User: The target is an FHA domain-containing protein from Nannocystis.
Target sequence: MDEPTPDLQAPDLWLVLDDVHPSLGQRGLGPGSRWPIPPGSRLTVGVRAVDHIQLPRPRDALLGGQTAYVLVRRDDDRVEVQHTGHIGHFRLGGRILNNTVHPPPALAPGEAVDLLTVDGELALRLRLQAGT
Starting nanobody sequence: QVQLVESGGGMVQPGGSLRLSCAASGFTFSDYPMSWVRRAPGKGPEWVSYIFLNPNAVIYADSVKGRFTISRDNAKNTLYLQMNSLKPEDTALYYCARESPSVDDPRTYWGQGTQVTVSS

Structure prediction before any mutation:
């Protein structure tokens, strides 16, 4: 039986870009941009063509010479964020964290993680959002 | 007028392969991420695969990883789903969808679907 086209059953969780440094903004990468995180998936932030959240190559003064910055990994209901570079820091809940934190911190829906530049300014902010 | 037209469905034996196509028109295809969603008999919609604006960036549902491949040809305004090693549980009506890449306009558009039936 023909049904009206229903809404997609979107993934139940999304990463939302709340903010991004002006030199990193581009088409498809601005405040309000979003990426789904289905169960068992991994999303990467970096400069490579295969990164899911692909940044334009930043100047060395901004993020150093690194090519990868963030790994987001989801198992069932748990979403972990990991700083994958050796330079720079995360900010989560007012705390500054680096790539030596184990286990990687998890985000609850509504929480955000900040990737900081080498000077400690905001490079980008990713928030976990429950789908509705 | 956004229009999405799926094709390539049909009946196939377990272990077989099918390739679905979705012809898009009425919008700038390369500006939008796209997905495949399926609805099995008596069930709600199940998300299958998502392809970003960058066609090299793709994600899959666990149930299809390693068997299905999503791709897009922006020059032809066409989305594809290559389905290999098909199983009876893959039987469903498959829909192509244009997703919103932004929280500001979360509206999704999708086509009428193409039927895939996997049975011996």
């Amino acid at each position: 039986m023909d049904e009206p086209t229903p809404d997609l059953q979107a993934p139940d969780l999304w990463l939302v870009l709340d903010d991004v440094h002006p030199s990193l903004g581009q088409r498809g990468l601005g405040p309000g941009s979003r990426w789904p995180i289905p169960p068992g998936s991994r999303l990467t932030v970096g400069v490579r063509a295969v990164d899911h959240i692909q940044l334009p190559r930043p100047r060395d003064a901004l993020l150093g010479g690194q090519t990868a910055y963030v790994l987001v990994r989801r198992d069932d209901d748990r979403v972990e964020v990991q700083h994958t570079g050796h330079i720079g820091h995360f900010r989560l809940g007012g705390r500054i964290l680096n790539n030596t934190v184990h286990p990687p911190p998890a985000l609850a829906p509504g929480e955000a993680v900040d990737l900081l530049t080498v000077d400690g300014e905001l490079a980008l902010r990713l928030r976990l959002q429950a789908g509705t | 007028q956004v229009q999405l037209v799926e094709s390539g469905g049909g009946m196939v034996q377990p272990g077989g392969s099918l390739r679905l196509s979705c012809a898009a028109s009425g919008f700038t295809f390369s500006d939008y991420p796209m997905s495949w969603v399926r609805r099995a008999p008596g069930k709600g919609p199940e998300w299958v695969s998502y392809i970003f604006l960058n066609p090299n960036a793709v994600i899959y549902a666990d149930s299809v990883k390693g068997r299905f491949t999503i791709s897009r040809d922006n020059a032809k305004n066409t989305l594809y789903l290559q389905m290999n090693s098909l199983k009876p549980e893959d039987t469903a009506l498959y829909y192509c969808a244009r997703e919103s890449p932004s929280v500001d306009d979360p509206r999704t558009y999708w086509g009428q679907g193409t039927q895939v039936t996997v049975s011996s």

Advisor: All structures and binding outcomes here are computed predictions, not measurements.

User: What do Y50H and I59R do to the starting nanobody?

Advisor: Predicted binding is greatly reduced, so the starting design remains the reference. Both positions lie in CDR2, where Y50 rests against target P36 and I59 against target P36 and P38. The mutant cannot be placed on the target with confidence. Proline rings favor aromatic and aliphatic neighbours, so a smaller, more polar ring and a charged side chain may suit this patch poorly.

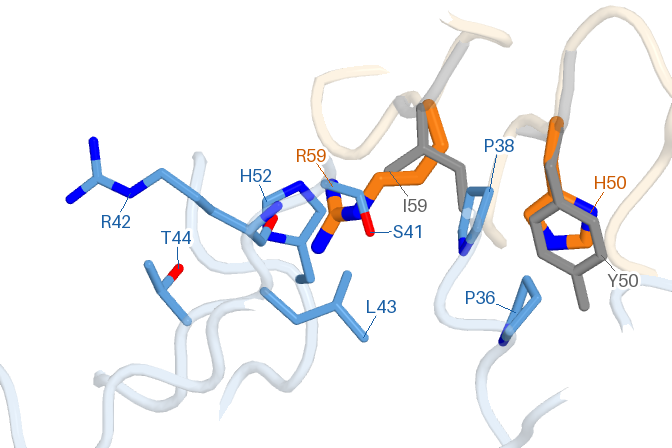
Y50H and I59R are overlaid on the reference pose near target P36 and P38, with old side chains gray, new ones orange and target residues blue. In every panel, a dashed line is a polar contact in that particular model; some don't hold up in repeat predictions, and the text doesn't count them.

User: What about Y50W with S102D?

Advisor: This mutant scores far below the reference. Y50 covers target P36, while S102 in CDR3 only grazes target G32 and R34. No reliable complex emerges to show the new contacts. Tryptophan may be too bulky here, although the added negative charge could also be responsible.

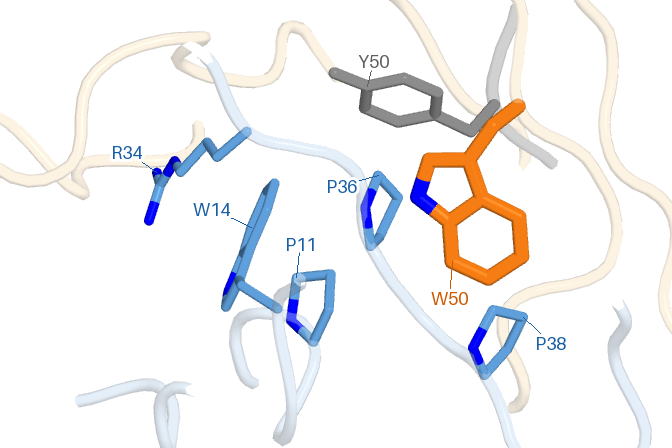
Y50W is shown with target P11, W14, P36 and P38.

User: And Y50N with T108V?

Advisor: The pair is predicted to be very damaging. T108 in CDR3 has no consistent contact with the target, so suspicion falls on Y50N, which removes the aromatic ring lying against target P36. That is an inference, since the mutant's position on the target is uncertain.

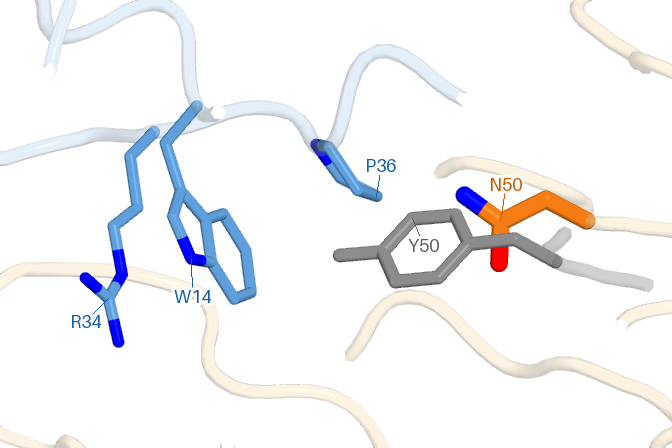
Y50N appears beside target W14, R34 and P36.

User: How do D31G and A57V fare?

Advisor: They bring a large predicted loss. In the reference, D31 in CDR1 forms a salt bridge with target R27, and A57 in CDR2 sits against target H52. Glycine cannot make that bridge, and branched valine may crowd the histidine, but there is no dependable model of the mutant complex to tell these explanations apart.

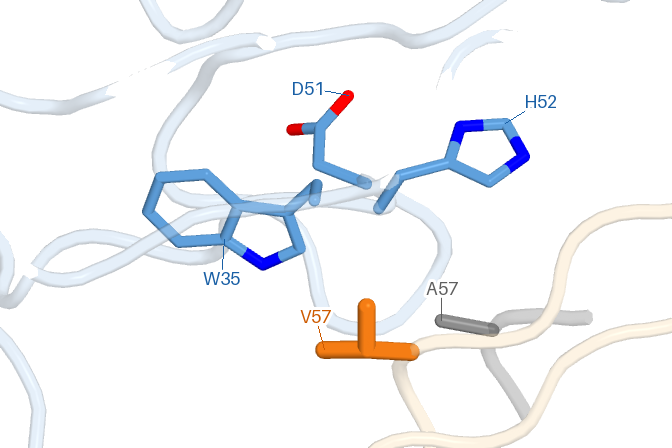
A57V is drawn with target W35, D51 and H52.

User: What does S102R do?

Advisor: Predicted binding is improved, and this mutant becomes the reference. Where serine only brushes target G32 and R34, arginine lies against G32 and hydrogen-bonds to the backbone of target P31. Its length and hydrogen-bond donors probably let it reach a carbonyl that serine cannot.

Elsewhere, the backbones of binder V58 and P106 gain hydrogen bonds to target H52 and R34, respectively, and binder I59 also meets that histidine. Binder V37 loses its contact with target L8, and binder K65 its bond to the backbone of target G40.

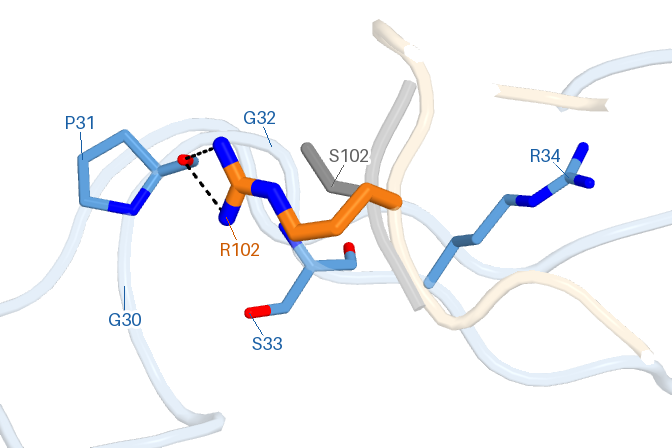
S102R is shown along target G30 to R34.

User: What happens with P33M and P101S?

Advisor: The mutant outperforms the reference in silico, and both mutations are carried forward. P33 in CDR1 makes no lasting target contact, whereas M33 reaches target W35 and P36, nonpolar rings that suit a flexible hydrophobic side chain. In CDR3, S101 keeps the proline's main-chain hydrogen bond to the backbone of target R34.

Neighbouring binder S100 now touches target W14 and bonds to target R34 through its side chain instead of its backbone. Binder F52 loses contact with target P36, and binder P106 its bond to target R34. The methionine's packing is a plausible source of the gain, but neither mutation is tested alone.

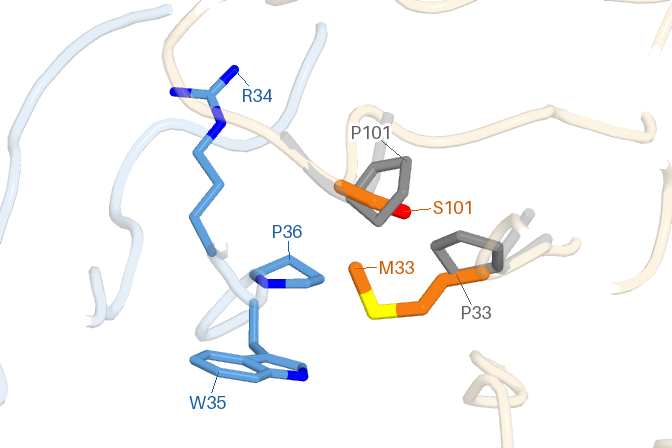
P33M and P101S appear with target R34, W35 and P36.

User: What about S101D?

Advisor: This single mutation sharply reduces predicted binding. S101 pairs with target R34 backbone to backbone, which aspartate could do in principle, yet the mutant has no convincing bound arrangement. The contacts do not explain the loss, but it shows that a nearby target arginine does not guarantee a benefit from an acidic residue.

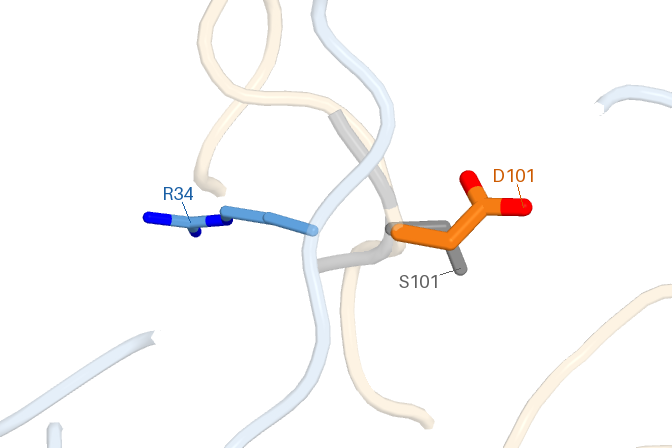
S101D is drawn beside target R34.

User: And A57G with E99D?

Advisor: Together they score far below the reference. A57 touches target H52, and E99 in CDR3 lies against target P11. Both mutations shorten a side chain, so they may lose that packing, and glycine may also loosen CDR2. The modelled complex is too uncertain to confirm either idea.

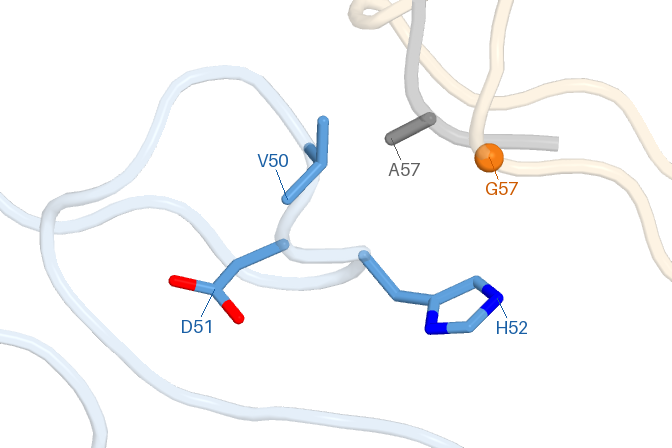
A57G is shown with target V50, D51 and H52.

User: How does the mutant with F52Q and V58P compare?

Advisor: It underperforms by a wide margin in silico. In the reference's CDR2, F52 nestles among target W35, L43 and H52, and the V58 backbone hydrogen-bonds to that same histidine. The new contacts cannot be assigned reliably. Glutamine is probably a poor substitute for a phenyl ring in this largely nonpolar site, while proline removes a backbone NH and may distort the local chain.

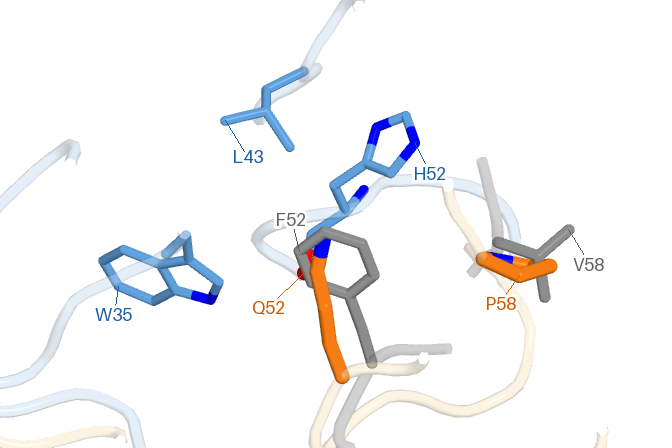
F52Q and V58P appear with target W35, L43 and H52.

User: What is the effect of S100E with R102L?

Advisor: The result is a large predicted loss. S100 contacts target W14 and hydrogen-bonds to target R34, while R102 bonds to the backbone of target P31 and leans on target G32. Leucine's side chain cannot hydrogen-bond, and glutamate may be too large for the serine's place. With no trustworthy placement of the mutant, either could be the cause.

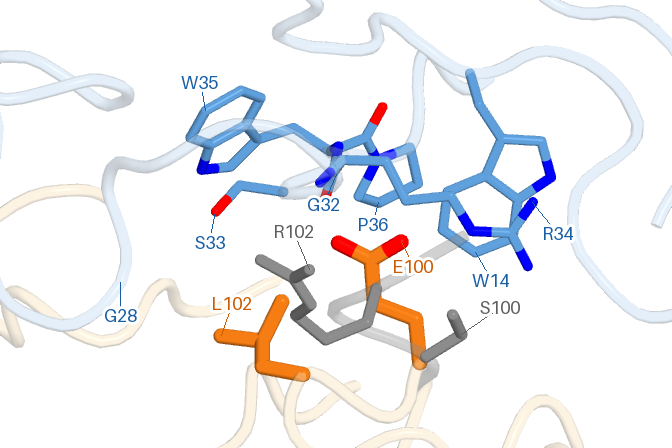
S100E and R102L are overlaid on the reference pose near target W14, G32 and R34.

User: What about L53D with R102Y?

Advisor: Predicted binding falls steeply. L53 in CDR2 only skims target G28, whereas R102 engages target P31 and G32. Tyrosine may fail to reproduce the arginine's backbone bond, or a charge at binder position 53 may be unwelcome. No well-defined complex is available to settle it.

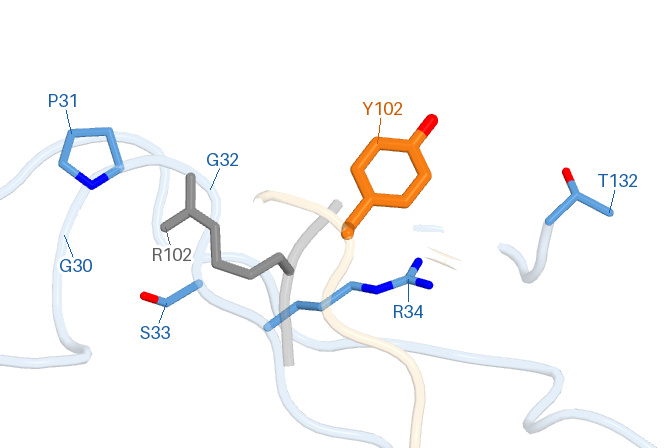
R102Y is drawn with target G30 to R34 and T132.

User: How do D31L and V103G fare?

Advisor: They are predicted to be highly damaging. Leucine cannot keep the salt bridge from D31 to target R27. V103 in CDR3 fits against target V16, G32 and R34 and shares a main-chain hydrogen bond with that glycine. Removing the valine side chain probably costs both packing and backbone rigidity, though the mutant's binding mode is unresolved and the two effects cannot be separated.

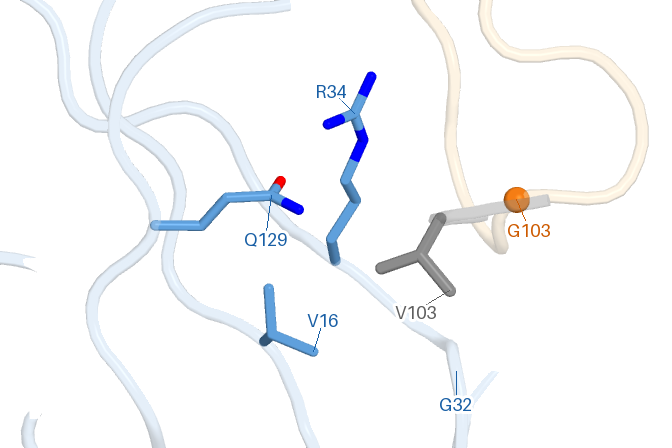
V103G is overlaid on the reference pose near target V16, G32 and R34.

User: And D31N with E99L?

Advisor: This pair gives a large predicted gain and becomes the reference. N31 replaces the salt bridge to target R27 with a hydrogen bond, so a charge is not essential there. L99 keeps the glutamate's contact with target P11 and adds target W14. Leucine plausibly suits those rings better than a carboxylate, which is costly to shield from water, though the gain belongs to the pair.

Binder P45, W47 and F52 also pick up contacts with target D7, S41 and P36, respectively. Binder M33 loses target W35, and binder S100 gives up its contact with target W14 and its side-chain bond to target R34.

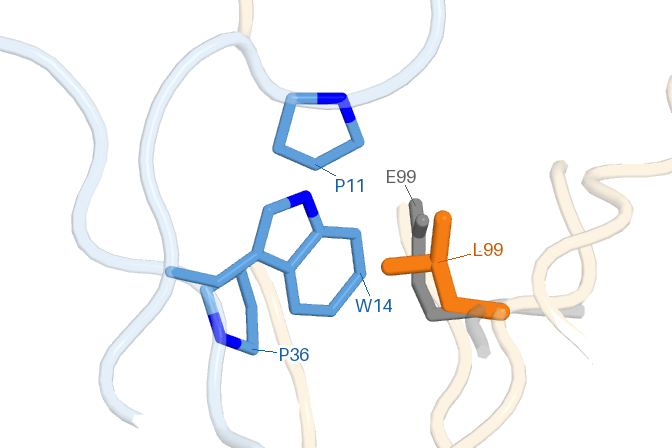
E99L is shown with target P11, W14 and P36.

User: What do M33Y and R102S do?

Advisor: Predicted binding is essentially unchanged, so the reference keeps M33 and R102. M33 touches only target P36, whereas Y33 spreads across target R34, W35 and P36, hydrogen-bonding to W35 and the R34 backbone. S102 retains a backbone bond to target R34 but loses the arginine's contacts with target P31, G32 and S33.

Binder N56 gains contact with target A49, while binder P45 and W47 part from target D7 and P39, respectively. Since arginine outscores serine in the earlier single mutant, tyrosine may be offsetting a loss at position 102.

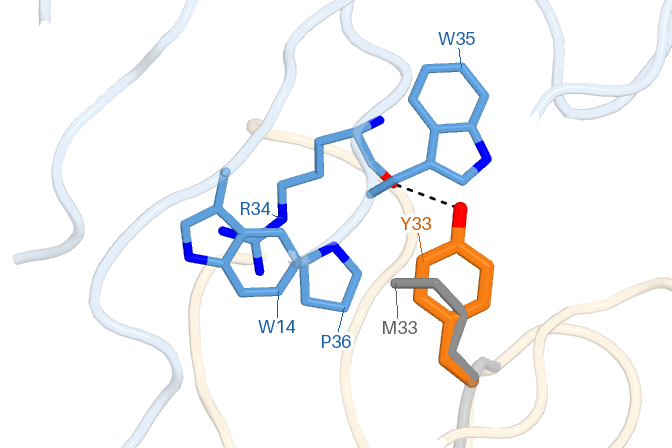
M33Y appears with target W14, R34, W35 and P36.

User: What about I59L with R102G?

Advisor: This mutant scores far below the reference. L59 keeps the isoleucine's contacts with target P38, L43 and H52 and adds target S41. G102, however, loses the arginine's hydrogen bonds and makes only glancing contact with target G32 and R34.

Binder M33 regains target W35, and binder S100 its side-chain bond to target R34, but binder R39 loses its packing against target D7, and binder W47 against target P39 and S41. Lost bonds and a more flexible CDR3 seem the likelier cause, though I59L may contribute.

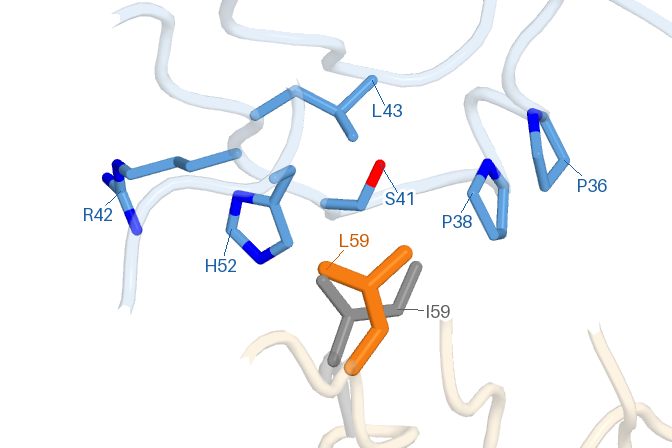
I59L is drawn with target P38, S41, L43 and H52.

User: Which design is best overall?

Advisor: The reference carrying D31N, P33M, E99L, P101S and S102R is best, with a confidently modelled interface and predicted binding far above that of the start.
Its sequence is: QVQLVESGGGMVQPGGSLRLSCAASGFTFSNYMMSWVRRAPGKGPEWVSYIFLNPNAVIYADSVKGRFTISRDNAKNTLYLQMNSLKPEDTALYYCARLSSRVDDPRTYWGQGTQVTVSS

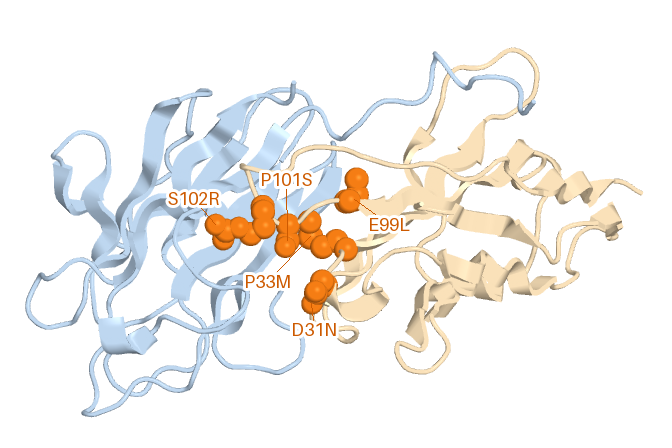
The whole final complex shows the target in pale blue and the binder in pale orange, with side chains that differ from the start as orange spheres.

User: What does this target want from a binder?

Advisor: The predictions favor a CDR3 that runs along target P31 to R34, making backbone hydrogen bonds from binder positions 100 to 103. Arginine at 102 is the only substitution with a benefit shown in isolation. The best design also has small serines at 100 and 101, valine at 103 against target V16, and hydrophobic leucine at 99 against target P11 and W14.

They also favor aromatic and aliphatic cover for target W35, P36, P38, L43 and H52, supplied by binder M33, W47, Y50, F52, A57 and I59. Tyrosine at 33 is tolerated, at least alongside R102S. Polar contacts complete the interface: binder N31 bonds to target R27, binder N54 to target A49 and Q54, and binder framework residue R39 forms a salt bridge with target D7.

The clearest thing to avoid is aspartate at binder position 101. Paired mutations give less certain warnings against replacing binder Y50 or F52, resizing A57, shortening 99, or placing proline at 58, glutamate at 100 or glycine at 103. The same caution applies to glycine or leucine at 31, and to glycine, leucine or tyrosine at 102.